Student: What is the target, and where does the binder sit?

Tutor: It is a DUF2384 domain-containing protein from Gammaproteobacteria, possibly just one domain. The binder, a nanobody, covers a loop near its N-terminus and an adjoining helical surface.

Student: Here are the sequences, numbered sequentially rather than by an antibody scheme.

Target: MVHRLTDPFSSLQRLSQSVVQAGEMLGLYRAEVARLLGLQCEDVGALFEGRNLLVEGSDAWDRAEQFIRLYQALHERMEGDGVRMYHWLRAESGEFGSSPFLLMVDEGRLADVLAYLEQG

Starting nanobody: QVQLQESGGGLVQAGGSLRLSCAASGYTFIIYIMGWYRQAPGKEREFVAAIGWSGITKYADSVKGRFTISRDNAKNTVYLQMNSLKPEDTAVYYCAARLLGSDELDYWGQGTQVTVSS

Tutor: The structures and all effects on binding are computed estimates, not measurements. The binder's CDR1 lies against target Q21, Y71 and H75, and CDR2 around target F9 and Q17. CDR3 and the framework meet the target loop from H3 to P8.

Student: What does G52->T + S54->N do in CDR2?

Tutor: It gives a large predicted loss. G52 only grazes target F9 and Q17, while S54 hydrogen-bonds to Q17 through backbone and side chain. The variant has no reliable pose, so its contacts cannot tell us which swap matters.

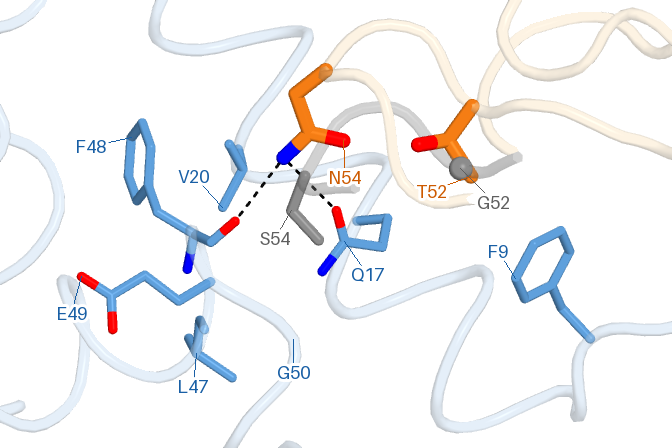
G52->T + S54->N near target F9 and Q17, with old side chains gray, new ones orange and target residues blue. Here and below, any dashes link polar atoms that lie close in one sampled model; the text counts only contacts that most of the models share.

Student: And W53->S + L100->V?

Tutor: Again the predicted loss is large. W53 in CDR2 covers target V20, Q21 and E24 and hydrogen-bonds to E24; L100 in CDR3 rests on target S18 and I68. No convincing pose emerges, perhaps because smaller side chains leave those surfaces uncovered.

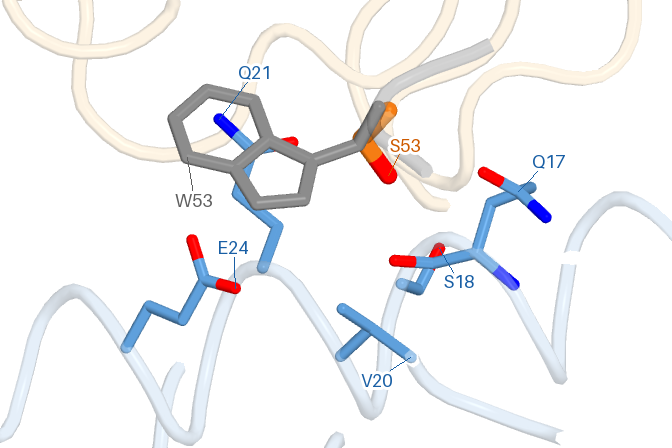
W53->S, laid onto the earlier pose, near target V20, Q21 and E24.

Student: What about F29->Y + I31->L + G52->T?

Tutor: A predicted gain makes this the running best. In CDR1, Y29 trades phenylalanine's contact with target H75 for M25 and G82, plus a backbone hydrogen bond to Y71. L31 nestles against target Q21, A22 and Y71, where isoleucine makes a backbone bond to Q21. T52 fills space beside target F9 and hydrogen-bonds to Q17. The swaps share the credit, but threonine can evidently fit at 52.

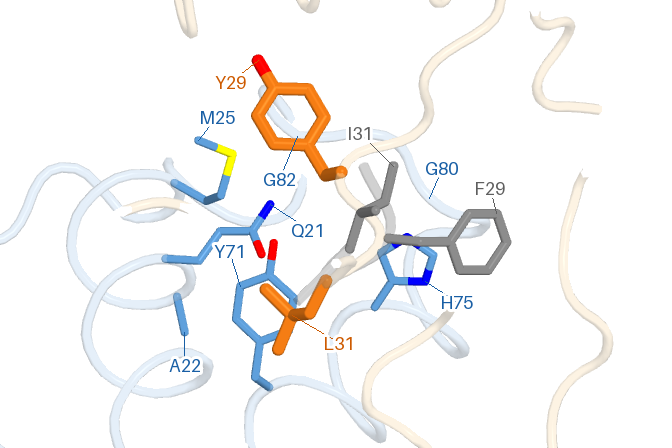
F29->Y + I31->L near target Q21, A22, M25 and Y71.

Student: How does L31->S + K58->R compare?

Tutor: It comes out as a predicted loss. Serine only brushes target Q21, giving up leucine's packing. In CDR2, R58 still lies on target P8 and F9 but lacks lysine's hydrogen bond to the P8 backbone. Either could contribute.

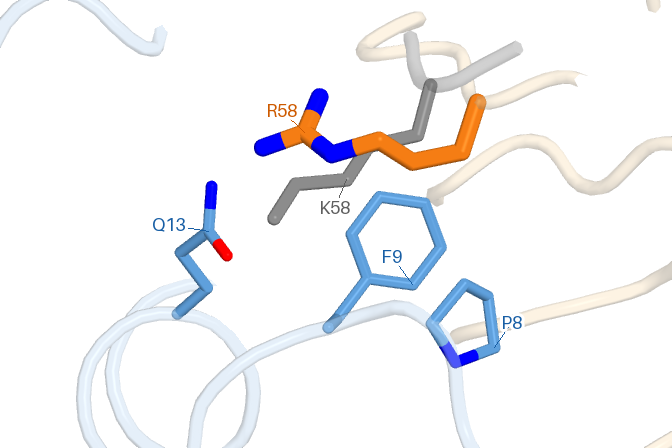
K58->R beside target P8 and F9.

Student: What happens with L31->D + R98->W?

Tutor: A large loss is predicted. D31 makes just a backbone bond to target Q21, and a charge probably suits leucine's partly nonpolar patch poorly. In CDR3, W98 touches target P8 instead of D7. It removes a positive charge near target R4, but also one beside the acidic D7.

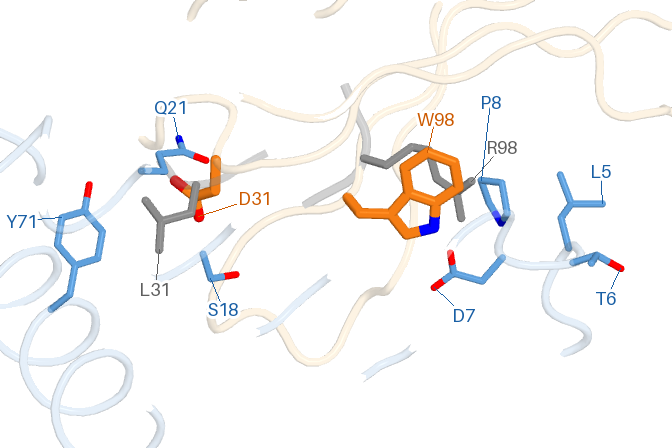
L31->D + R98->W near target Q21, D7 and P8.

Student: And L31->I + I33->T?

Tutor: This pair brings a large predicted loss. Restoring isoleucine at 31 replaces leucine's packing with the backbone bond to target Q21. T33 in CDR1 still touches target F9, though a smaller, more polar side chain may cover that ring less well.

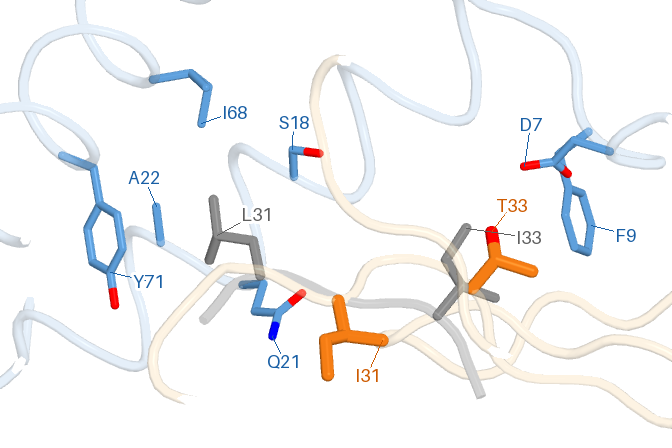
L31->I + I33->T near target Q21, A22 and F9.

Student: What about Y29->S + T52->L?

Tutor: That is a predicted loss. S29 gains hydrogen bonds to target H75 and the G80 backbone but gives up packing on M25 and G82. L52 keeps contact with target F9 and Q17, yet lacks threonine's hydroxyl for bonding to Q17.

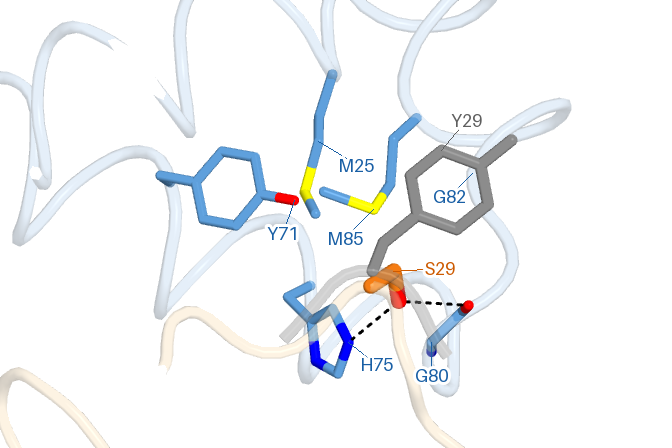
Y29->S near target M25, H75, G80 and G82.

Student: How does R98->I + L99->Q fare in CDR3?

Tutor: Predicted binding is essentially unchanged, so the running best stays. R98 touches target D7 and L99 skims R14; neither replacement makes a lasting contact. Arginine's attraction to D7 may be offset by repulsion from target R4.

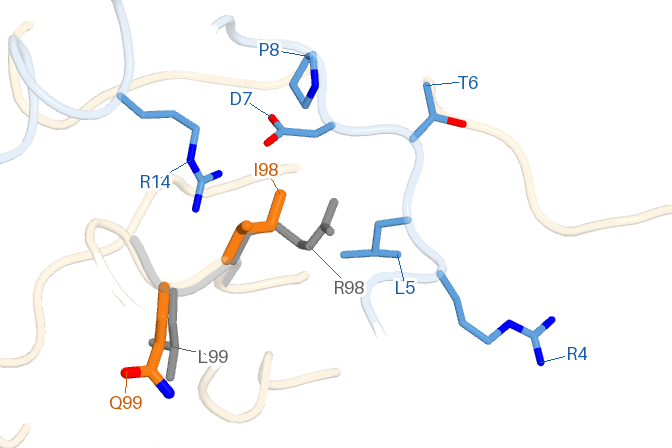
R98->I + L99->Q near target R4, D7 and R14.

Student: And I56->R + G101->I?

Tutor: The result is a large predicted loss. I56 in CDR2 lies against target Q17 and G50, while G101 in CDR3 grazes R14 and Q72. The pose becomes uncertain. Added bulk might crowd either spot, or CDR3 may need glycine's flexibility.

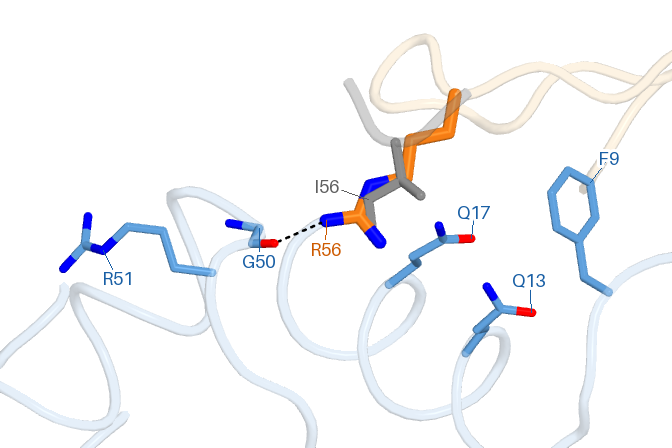
I56->R near target Q17, G50 and R51.

Student: What does L31->R + R98->V + D106->N do?

Tutor: It too gives a large predicted loss, without a dependable pose. It puts a charge into leucine's patch by target A22, removes the arginine beside D7, and neutralizes CDR3's D106, which forms a salt bridge with target R4. Their effects cannot be separated.

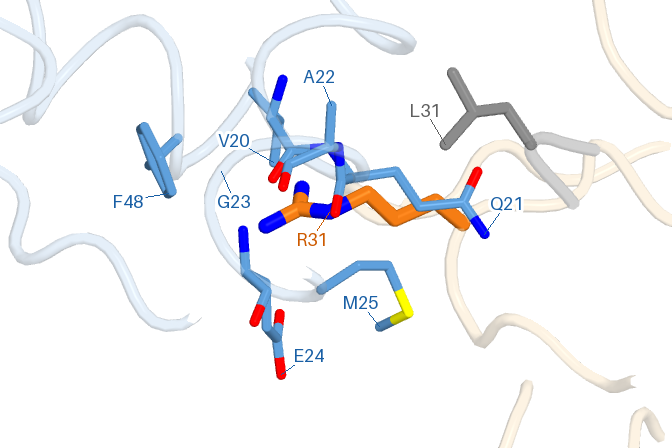
L31->R, laid onto the earlier pose, near target Q21 and A22.

Student: What about L99->I + L105->Y in CDR3?

Tutor: This is a predicted gain and becomes the running best. L99 skims target R14, but I99 has no steady contact, nor does either residue at 105. Binder K58 even loses its bond to target P8. The contacts do not explain the gain.

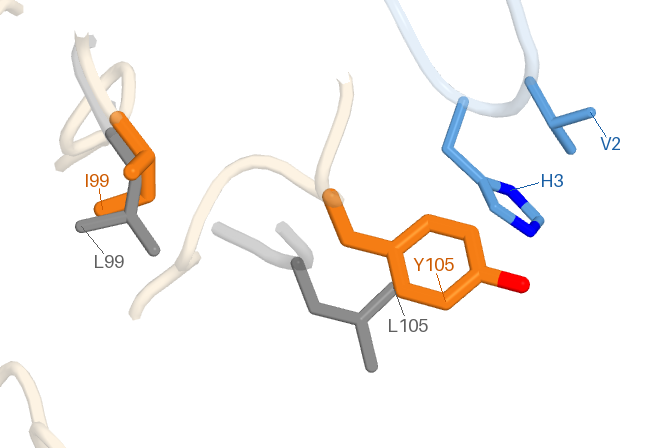
L99->I + L105->Y, with target V2 and H3.

Student: And T28->S + Y32->P in CDR1?

Tutor: There is no real predicted change, so neither is kept. In a shifted pose, S28 retains the backbone bond to target H75 and adds bonds to Y71 and G80. P32 rests on target Q17 and S18 but lacks tyrosine's backbone bond to Q21. Binder Y29 leaves target M25 and G82, so the changes may cancel.

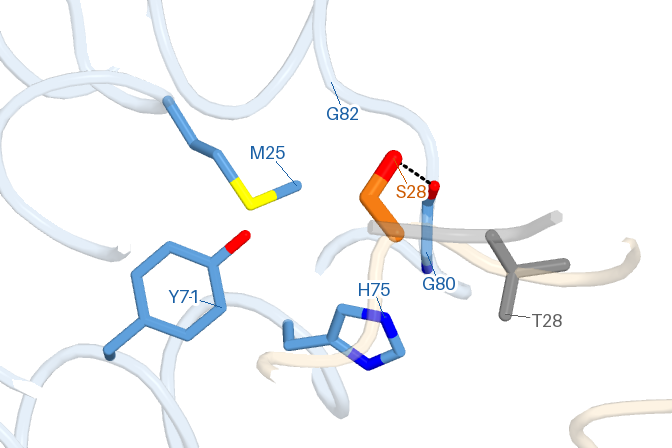
T28->S near target Y71, H75 and G80.

Student: How about I33->F + D103->I?

Tutor: With a predicted gain, it takes over as the running best. I33 touches only target F9, whereas the broad ring of F33 spans L5, D7, P8 and F9. The pose shifts, and binder T28 gains hydrogen bonds as Y29 loses contacts. Position 103 in CDR3 has no steady contact either way, so F33 is the likelier cause, though it is not isolated.

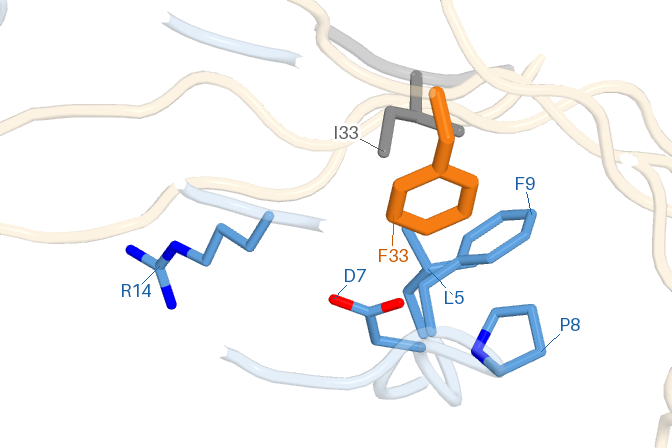
I33->F beside target L5, D7, P8 and F9.

Student: What happens with Y32->S + S54->N + E104->T?

Tutor: The prediction is a large loss. Y32 now hydrogen-bonds to target D7 and lies along R14, Q17 and S18; serine bonds only to Q21. N54 loses the backbone bond to target Q17. T104 in CDR3 gives up glutamate's salt bridge with target R14, and the pose moves.

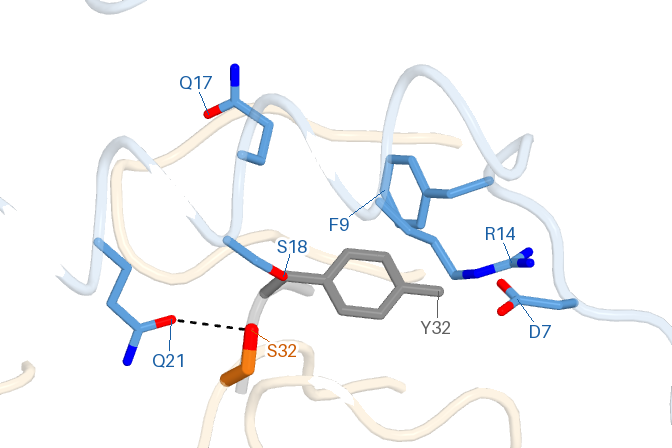
Y32->S near target D7, R14, S18 and Q21.

Student: And A50->Q + T52->D + L100->I?

Tutor: Here the predicted loss is large, and no trustworthy pose forms. A50 in CDR2 sits against target P8 and F9, T52 against F9 and Q17, and L100 against R14. Glutamine's length or aspartate's charge may be unwelcome beside the F9 ring.

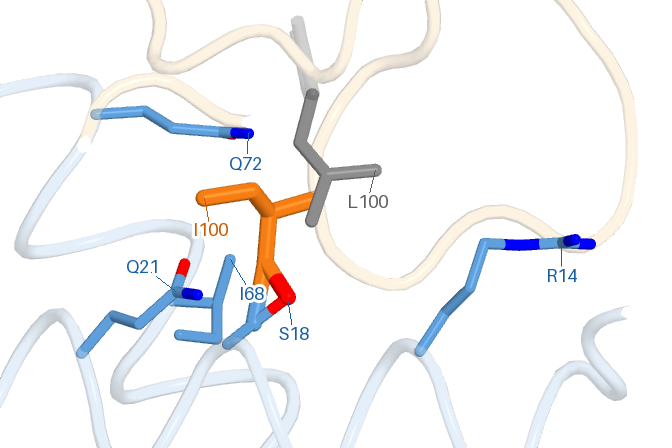
L100->I near target R14, I68 and Q72.

Student: What about S54->N + L100->I?

Tutor: They produce a large predicted loss. I100 leaves target R14 for a wider patch of S18, Q21, A22, I68 and Y71. However, N54 loses serine's hydrogen bonds to target Q17 and the F48 backbone, and binder Y32 loses its bond to D7. Broader contact need not mean better predicted binding.

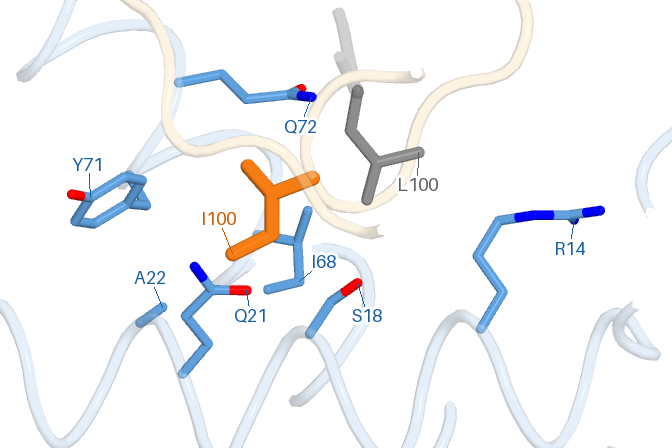
L100->I near target S18, Q21, I68 and Y71.

Student: And I51->F + E104->K?

Tutor: A large predicted loss follows, with the pose unresolved. I51 in CDR2 hardly reaches target F9, so a ring there might disturb the nanobody itself. Lysine replaces E104's salt bridge partner for target R14 with a like charge, which plausibly repels it.

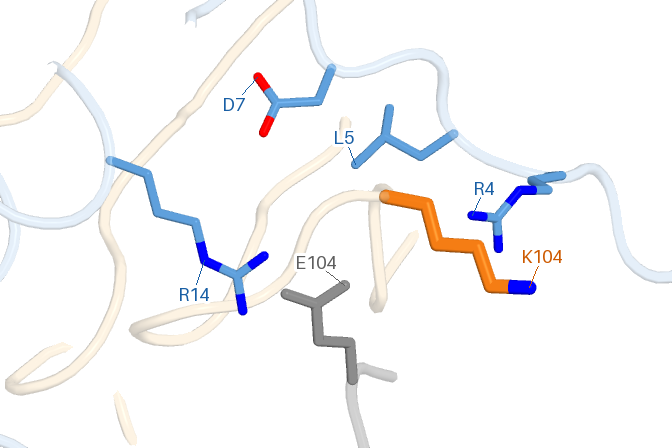
E104->K, laid onto the earlier pose, near target R4 and R14.

Student: Which design is best overall?

Tutor: The one carrying F29->Y + I31->L + I33->F + G52->T + L99->I + D103->I + L105->Y. It has a confidently modelled interface and a large predicted gain over the start.

Final nanobody: QVQLQESGGGLVQAGGSLRLSCAASGYTYILYFMGWYRQAPGKEREFVAAITWSGITKYADSVKGRFTISRDNAKNTVYLQMNSLKPEDTAVYYCAARILGSIEYDYWGQGTQVTVSS

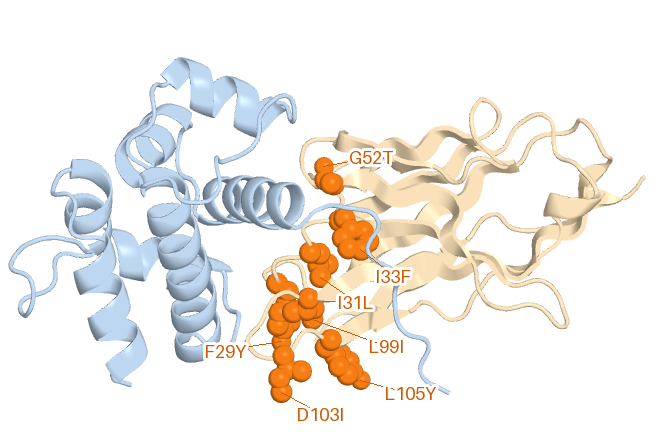
The final complex, target pale blue and binder pale orange, with changed side chains as orange spheres.

Student: What does this target want from a binder?

Tutor: The predictions favor covering its L5-to-F9 loop, with aromatic F33 and small A50, supported by framework Y37, F47 and W108. Around target Q17 they favor the small hydroxyl side chains of T52 and S54, with W53 reaching across to E24. Binder Y32 and acidic E104 suit target R14, while T28, Y29 and I30 hold the region around target Y71 and H75. Leucine is favored at 31 and 100, although L31 ends with only a backbone bond to target Q21, leaving its advantage unclear.

They disfavor asparagine at 54, polar or charged residues at 31, shrinking W53, bulk or charge beside target F9, and losing the acid at 104. These swaps all come in combinations, so each warning is an inference.